Biochemist: A tyrosine on a strand of our target, a DUF4252 domain-containing protein from Prevotellaceae, meets the CDR2 loop of a nanobody binder.

The target reads: MLTMLPIWGCAQAQQGLNVGALFDGKVVTKAQMRDAEVVEVKVKGRALSKYNLDFYRSYGFQATPEQKAKVDEMVERDRQNAVSSETTRKDGGTTVILTMTPDGPVNRFLCYIAKHNGKRTTLNVVYMEGRVRNIGELRRLIK

The starting nanobody, numbered sequentially, reads: DVQLQASGGGSVQAGGSLRLSCVASQNVFSNGYVGWYRQVPGSQRERVALIHNQITAYAGSVEGRFTISRDNAKNSIYLQMNNLKPEDSAVYYCRALSSGNYWGQGTQVTVSS

Backbone model:
Amino acid sequence: MLTMLPIWGCAQAQQGLNVGALFDGKVVTKAQMRDAEVVEVKVKGRALSKYNLDFYRSYGFQATPEQKAKVDEMVERDRQNAVSSETTRKDGGTTVILTMTPDGPVNRFLCYIAKHNGKRTTLNVVYMEGRVRNIGELRRLIK
Amino acid sequence: DVQLQASGGGSVQAGGSLRLSCVASQNVFSNGYVGWYRQVPGSQRERVALIHNQITAYAGSVEGRFTISRDNAKNSIYLQMNNLKPEDSAVYYCRALSSGNYWGQGTQVTVSS
Repeated sequence: MLTMLPIWGCAQAQQGLNVGALFDGKVVTKAQMRDAEVVEVKVKGRALSKYNLDFYRSYGFQATPEQKAKVDEMVERDRQNAVSSETTRKDGGTTVILTMTPDGPVNRFLCYIAKHNGKRTTLNVVYMEGRVRNIGELRRLIK
Repeated sequence: DVQLQASGGGSVQAGGSLRLSCVASQNVFSNGYVGWYRQVPGSQRERVALIHNQITAYAGSVEGRFTISRDNAKNSIYLQMNNLKPEDSAVYYCRALSSGNYWGQGTQVTVSS
């Protein structure tokens, strides 16, 4: 039986990123994931070729204020190490887009979207890497 | 208040096809996570097919046989299910996770051998 533990390559794919802890289950516990509140998408290979990406990973969930505070801190730490950042605040939400330091020919991007829904905020954290040149080429993909 | 209405389930023999539809009362499928889950009595809901930012992902057991699609003009998503197998029998639920977390009430699919 192959049991996937947090040491599985998530941290490797998001090398040096603080938000890696979210993907590793350090914000939403395993028991909380069983309520089907967390949604993850992880794709690599040919499905991404039209976006010039090699890897796409997203993690979405309905966050409590405490969970949101943790993710905000992780994103802020990654922003401090980003090449550039864009923050848009408007009705019901915030979008942060970070361009991270490239890894050789591989460009890396982080998108953090927080949308309010009454007591909770829906958080989406998206990590992307590949030959895509900049976030502008990805705007049709990221909504 | 947002409602998701799933339909298109039914009984079919193995090897057959069905197309599920899910209509939302508001525009909730345009962004965020949208998709289909299924549940067999006594088991947890499992992911079947998802769309996020135009990227699709499928459970390994249905890849190549099922296709998710979205029609934002009709506030609808669909699941085309081909080459159905008895193990695909379940209640299928549509879901949208955007600013809110919304589930349809389910539609039964029964595949007989």

How do they meet?

Structural biologist: Binder His52, Asn53 and Ile55 surround that tyrosine, target Tyr56, while binder Tyr33 in CDR1 and Leu97 in CDR3 lie against the target's strands. All structures and outcomes here are computed, not measured.

Biochemist: Tyr33Val with Gln54Ser would impair recognition. True?

Structural biologist: True, as predicted. Tyr33 spans target Val39, Val41 and Asn124, hydrogen-bonding to Ser58 and the Tyr59 and Gly60 backbone; valine reaches only Val39. In CDR2, serine loses glutamine's bonds to target Tyr51 and Arg140. Either loss could matter. The starting design remains our template, the best so far.

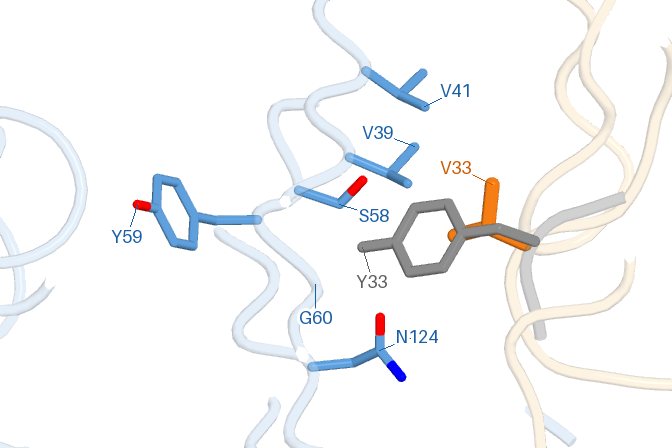
Tyr33Val, old side chain gray and new orange, with target Val39, Val41, Ser58 and Gly60 in blue. Here and below, any dashes link polar atoms that lie close in one sampled model; the discussion ignores those that don't recur across predictions.

Biochemist: Does Thr56Ile with Leu97Phe weaken or strengthen association?

Structural biologist: It strengthens predicted association and becomes the template. Phenylalanine keeps leucine's contacts with target Val39, Gln62 and Thr122 and adds Gly60 and Phe61, plausibly filling space above the glycine. Binder position 56 only grazes target Val43 either way, so the ring is the likelier contributor, though neither replacement is isolated.

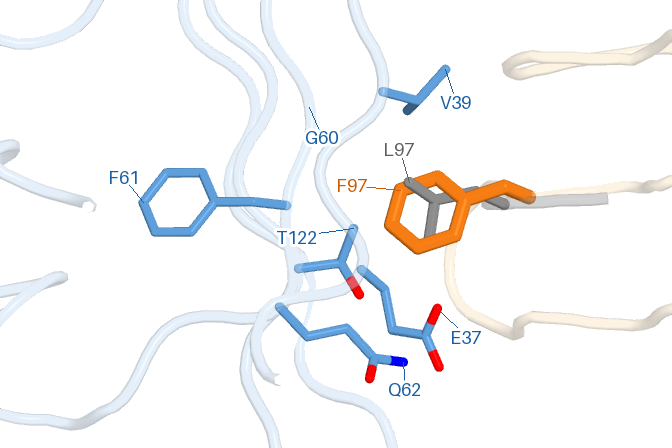
Leu97Phe with target Val39, Gly60, Phe61, Gln62 and Thr122.

Biochemist: Should His52Asp with Ser99Gly keep, gain or lose binding?

Structural biologist: It is expected to lose heavily. His52 hydrogen-bonds to target Tyr56, Ser58 and Asn124, and Ser99's backbone in CDR3 to target Asn117 and Thr122. The variant cannot be placed reliably, so contacts cannot say which replacement is responsible.

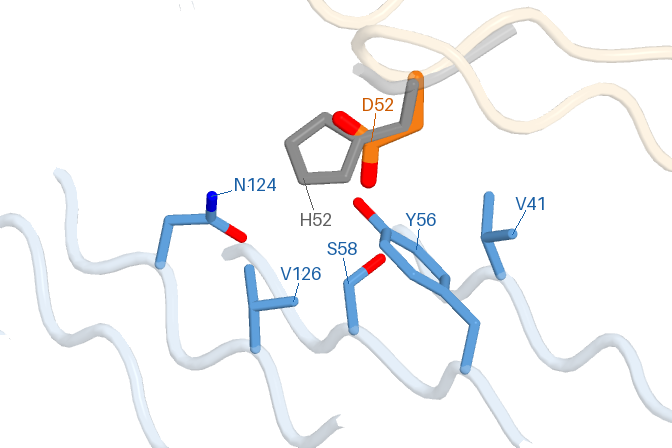
His52Asp laid onto the template's pose, with target Tyr56, Ser58 and Asn124.

Biochemist: Does His52Thr with Arg95Ile weaken binding?

Structural biologist: Yes, greatly, in the model. Threonine retains only the bond to target Tyr56, and isoleucine removes CDR3's salt bridge to target Glu37. The nanobody shifts, and its Tyr33 loses packing against target Val41 and Ser58.

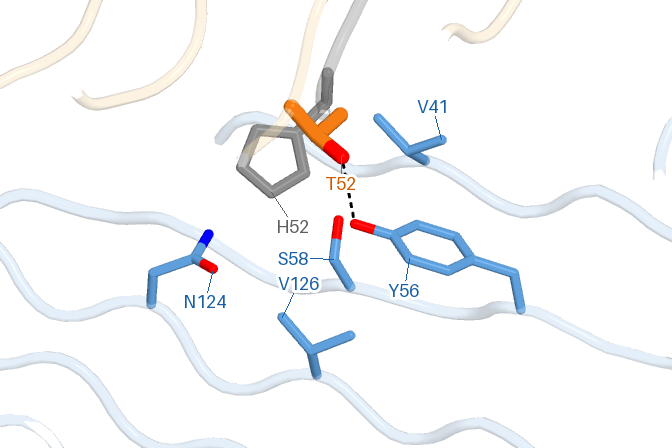
His52Thr with target Tyr56, Ser58 and Asn124.

Biochemist: Leu50Val with Ser99Ala would impair recognition. True?

Structural biologist: Not true; predicted recognition stays about steady, and the template stands. In CDR2, valine keeps target Val41 and adds Val39. Alanine touches target Lys115 and preserves the bonds to Asn117 and Thr122, which use the backbone and need no serine hydroxyl.

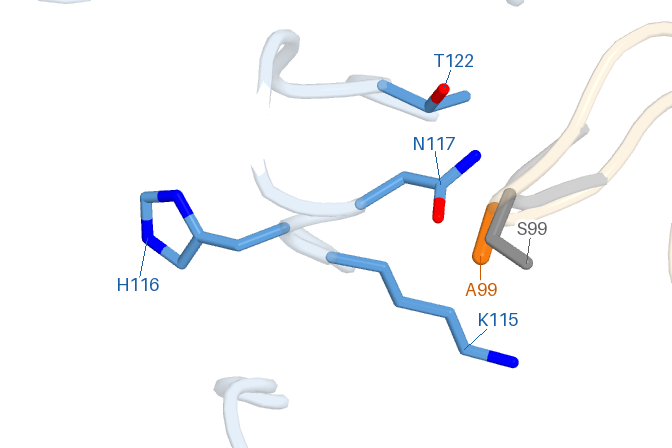
Ser99Ala with target Lys115, Asn117 and Thr122.

Biochemist: Does Tyr33Leu with Asn101Leu weaken or strengthen association?

Structural biologist: It sharply weakens modelled association. Leu33 still touches target Val39 and Val41 but cannot supply tyrosine's hydrogen bonds. In CDR3, Leu101 rests against target Glu37 without asparagine's hydrogen bond, and binder Arg95 loses its salt bridge. Nonpolar contact alone seems a poor substitute.

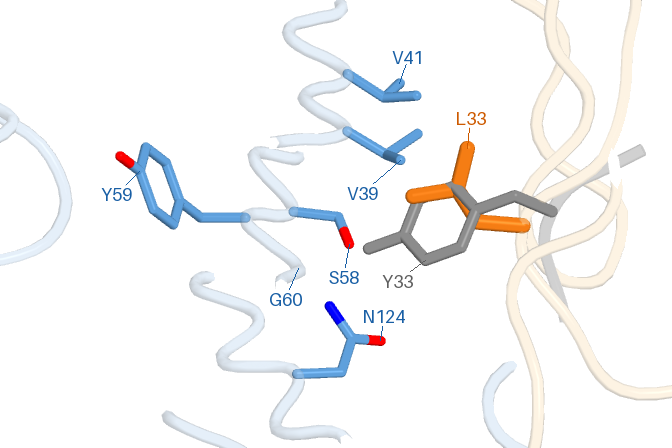
Tyr33Leu with target Val39, Val41, Ser58 and Asn124.

Biochemist: Is Tyr33Leu with Ser99Gly expected to keep, gain or lose binding?

Structural biologist: A large loss is predicted. Leucine now reaches only target Val39, and glycine keeps the backbone bond to target Asn117 but drops Thr122. Glycine's flexibility may loosen CDR3, compounding the missing ring.

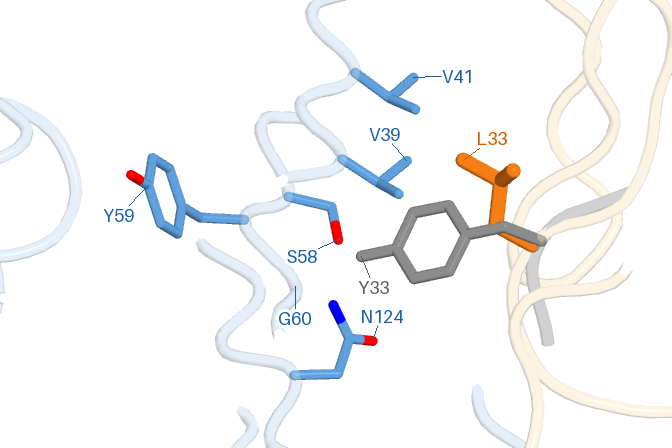
Tyr33Leu with target Val39, Ser58, Tyr59 and Gly60.

Biochemist: Does Tyr33Arg with Ile56Phe weaken binding?

Structural biologist: Yes, severely, by prediction. No dependable arrangement emerges. Arginine would bring charge against the target valines that tyrosine covers, a plausible cost, while phenylalanine adds bulk where isoleucine merely brushes target Val43.

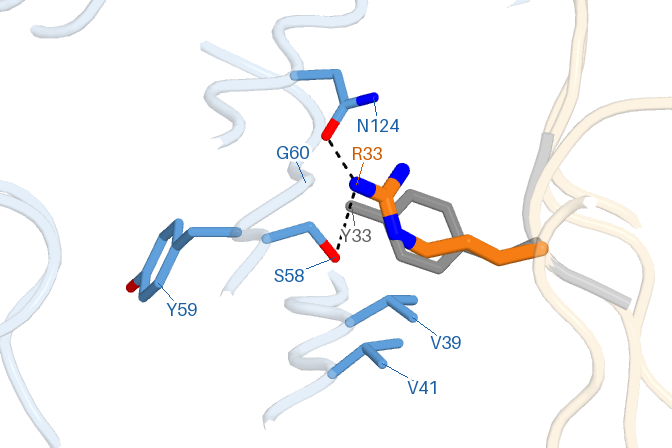
Tyr33Arg with target Val39, Val41 and Ser58.

Biochemist: Leu50Tyr with Ala57Asp would impair recognition. True?

Structural biologist: True, predicted recognition falls steeply. Tyrosine touches target Val41 as leucine does, and CDR2 position 57 still skims target Val43. However, binder Tyr33 loses its bonds to target Ser58 and Tyr59. Crowding or an unpartnered charge might contribute, but the contacts explain the size poorly.

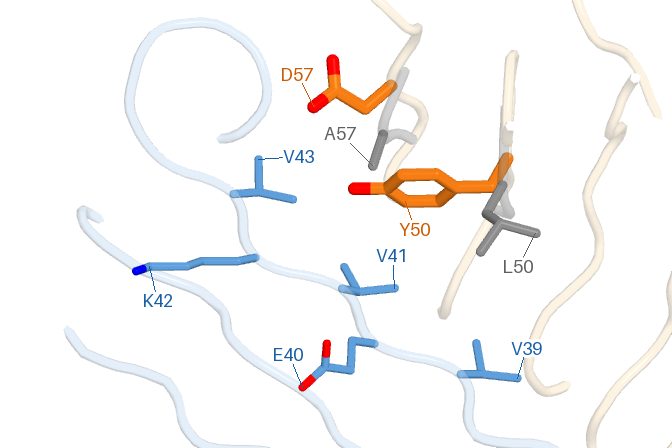
Leu50Tyr and Ala57Asp with target Val39, Val41 and Val43.

Biochemist: Does Tyr33Lys with Arg95Asn weaken or strengthen association?

Structural biologist: It greatly weakens computed association. Without a trustworthy complex, I can only infer that lysine replaces the ring poorly over the target valines, and that neutral asparagine forfeits the salt bridge to target Glu37.

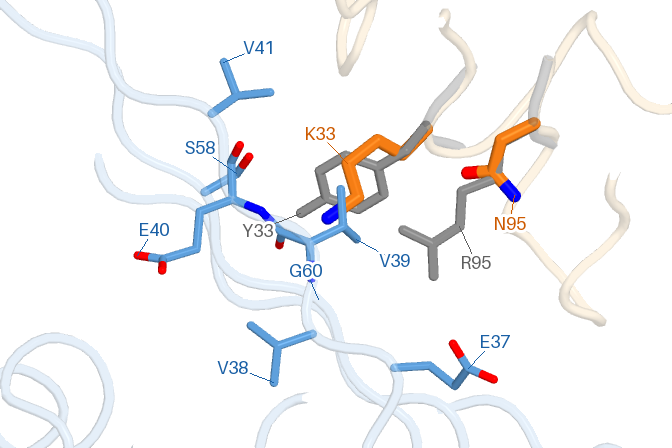
Tyr33Lys and Arg95Asn laid onto the template's pose, with target Glu37, Val39 and Val41.

Biochemist: Would His52Gly with Gln54Gly keep, gain or lose binding?

Structural biologist: It is predicted to lose a great deal. Its placement is uncertain, but the glycines delete side chains that bond to target Tyr56, Ser58, Asn124 and the Arg140 backbone, and probably make CDR2 floppier.

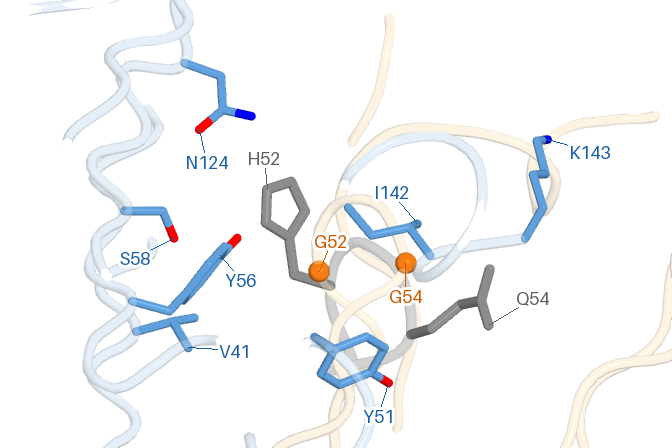
His52Gly and Gln54Gly with target Tyr51, Tyr56, Ser58 and Asn124.

Biochemist: Does Tyr33Ala with His52Gly weaken binding?

Structural biologist: Yes, predicted binding drops drastically. Both original side chains hydrogen-bond to target Ser58 and Asn124, so trimming them presumably leaves that polar patch uncovered. There is no reliable geometry to confirm it.

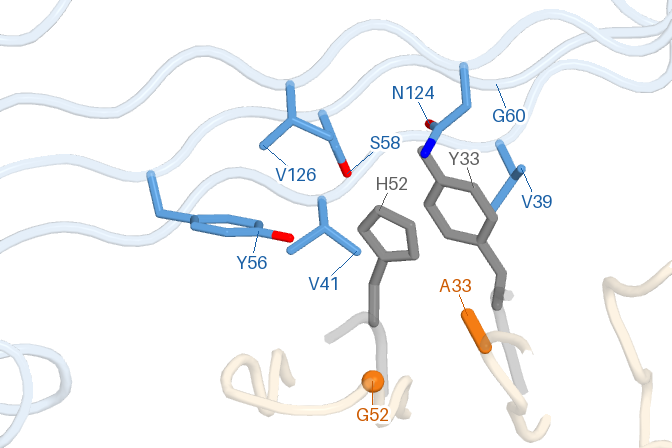
Tyr33Ala and His52Gly laid onto the template's pose, with target Tyr56, Ser58 and Asn124.

Biochemist: His52Asp with Asn53Phe would impair recognition. True?

Structural biologist: Not true; predicted recognition improves, and this becomes the template. Asn53 bonds to target Tyr56 and touches Leu141; phenylalanine instead settles against target Ile113, Asn124, Val126 and Ile142, a largely hydrophobic patch. Aspartate keeps histidine's bonds to target Tyr56 and Ser58. Binder Gln54 gains a backbone bond with target Leu141, although binder Tyr33 loses its bonds to target Ser58 and Tyr59. Since His52Asp fares badly alongside Ser99Gly, the accompanying replacement evidently matters.

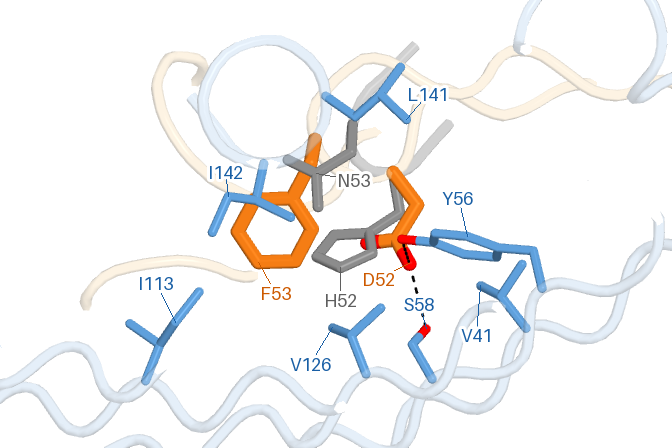
Asn53Phe and His52Asp with target Tyr56, Ser58, Ile113, Val126 and Ile142.

Biochemist: Does Phe53Tyr with Gly100Val weaken or strengthen association?

Structural biologist: It weakens predicted association. Tyrosine keeps target Ile113 and Ile142 but loses Asn124 and Val126, perhaps because its hydroxyl fits poorly there. Valine packs against target Asn117, which glycine hardly reaches, yet could strain CDR3.

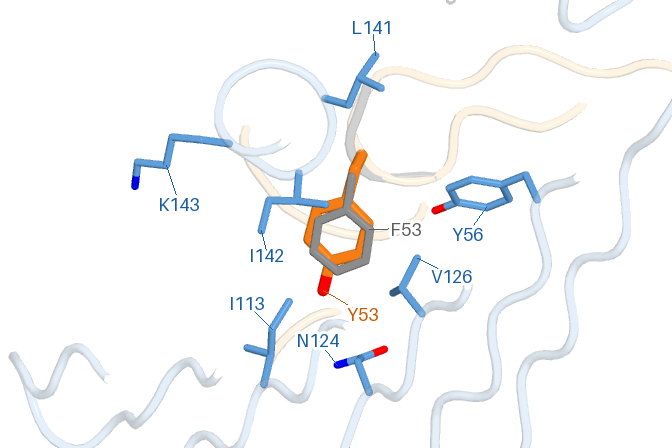
Phe53Tyr with target Ile113, Asn124, Val126 and Ile142.

Biochemist: Should Ile56Val with Ser98Lys keep, gain or lose binding?

Structural biologist: It is expected to keep it, leaving the template unchanged. Valine preserves the backbone bond to target Tyr51. In CDR3, lysine loses serine's backbone bond to target Thr122, possibly offset by new bonds elsewhere, such as binder Arg95 to the target Val38 backbone.

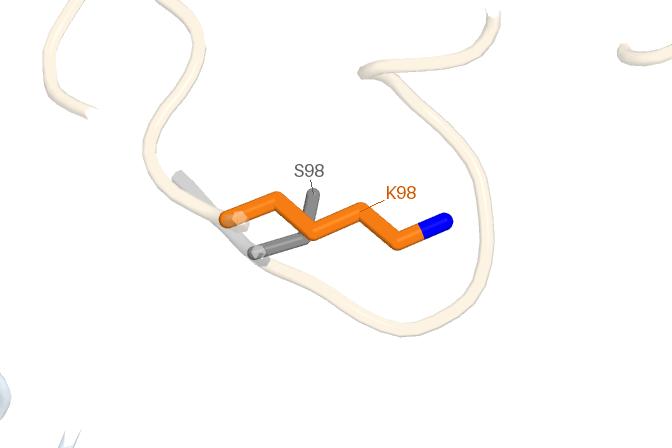
Ser98Lys, with no target residue close enough to draw.

Biochemist: Does Asp52Tyr with Phe53Leu weaken binding?

Structural biologist: Yes, by a wide predicted margin. No convincing complex forms in the model. Tyrosine may be too bulky for aspartate's place beside target Tyr56 and Ser58, and leucine may cover the hydrophobic patch less fully.

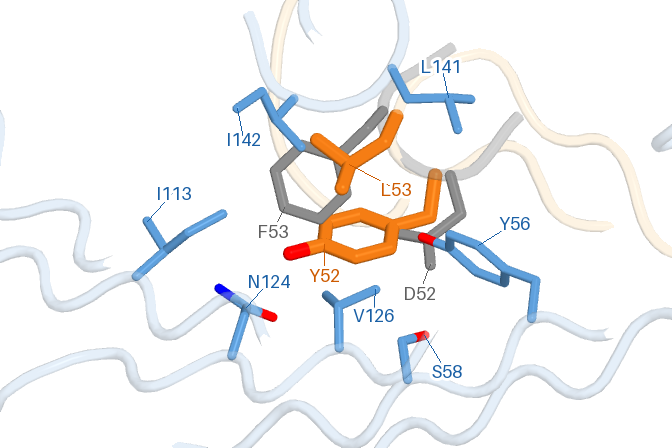
Phe53Leu and Asp52Tyr with target Tyr56, Ser58, Ile113 and Val126.

Biochemist: Leu50Val with Ile56Leu would impair recognition. True?

Structural biologist: True, modelled recognition is impaired. Valine loses steady contact with target Val41, and leucine loses the backbone bond to target Tyr51. Leu50Val is tolerated alongside Ser99Ala on the earlier template, so the cost may reflect Ile56Leu or the altered CDR2.

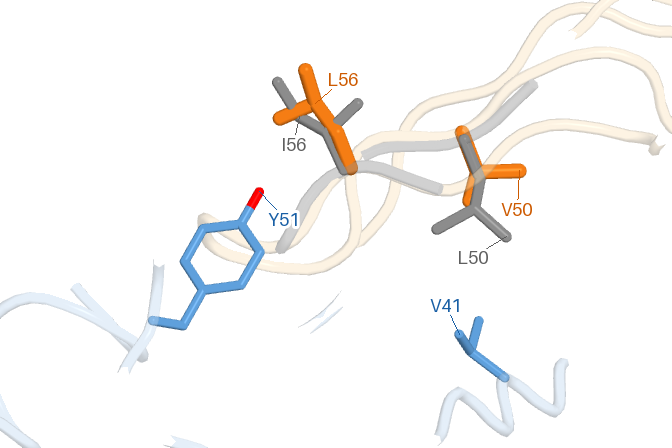
Ile56Leu and Leu50Val with target Val41 and Tyr51.

Biochemist: Which design comes out best overall?

Structural biologist: The one carrying Thr56Ile, Leu97Phe, His52Asp and Asn53Phe. It is predicted to bind far better than the start, with a confidently modelled interface.

Its sequence is: DVQLQASGGGSVQAGGSLRLSCVASQNVFSNGYVGWYRQVPGSQRERVALIDFQIIAYAGSVEGRFTISRDNAKNSIYLQMNNLKPEDSAVYYCRAFSSGNYWGQGTQVTVSS

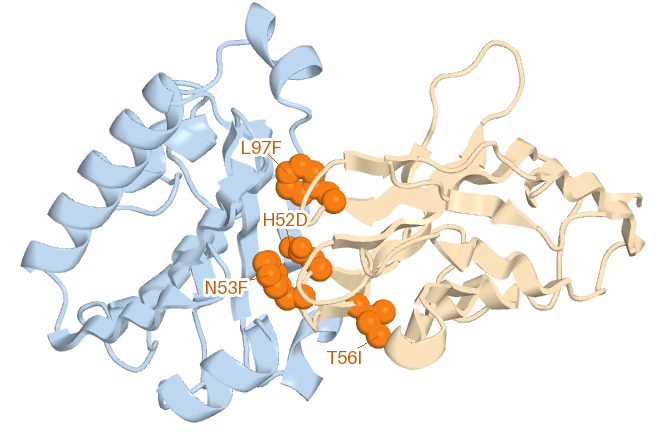
The final complex, target pale blue and binder pale orange, with side chains that differ from the start as orange spheres.

Biochemist: What does this target want from a binder?

Structural biologist: The predictions favor aromatic rings around a polar center: binder Phe97 over target Gly60, Phe53 against the target's Ile113, Val126 and Ile142, and Tyr33 across target Val39 and Val41. Binder position 52 should hydrogen-bond to both target Tyr56 and Ser58, as histidine does, or aspartate beside Phe53. Binder positions 56, 98 and 99 bond through their backbones and tolerate some changes.

They disfavor small, aliphatic or positively charged replacements for Tyr33, glycine at 52 or 99, tyrosine at 50, 52 or 53, and losing Arg95. Every variant pairs its replacements, so each single-position preference remains an inference.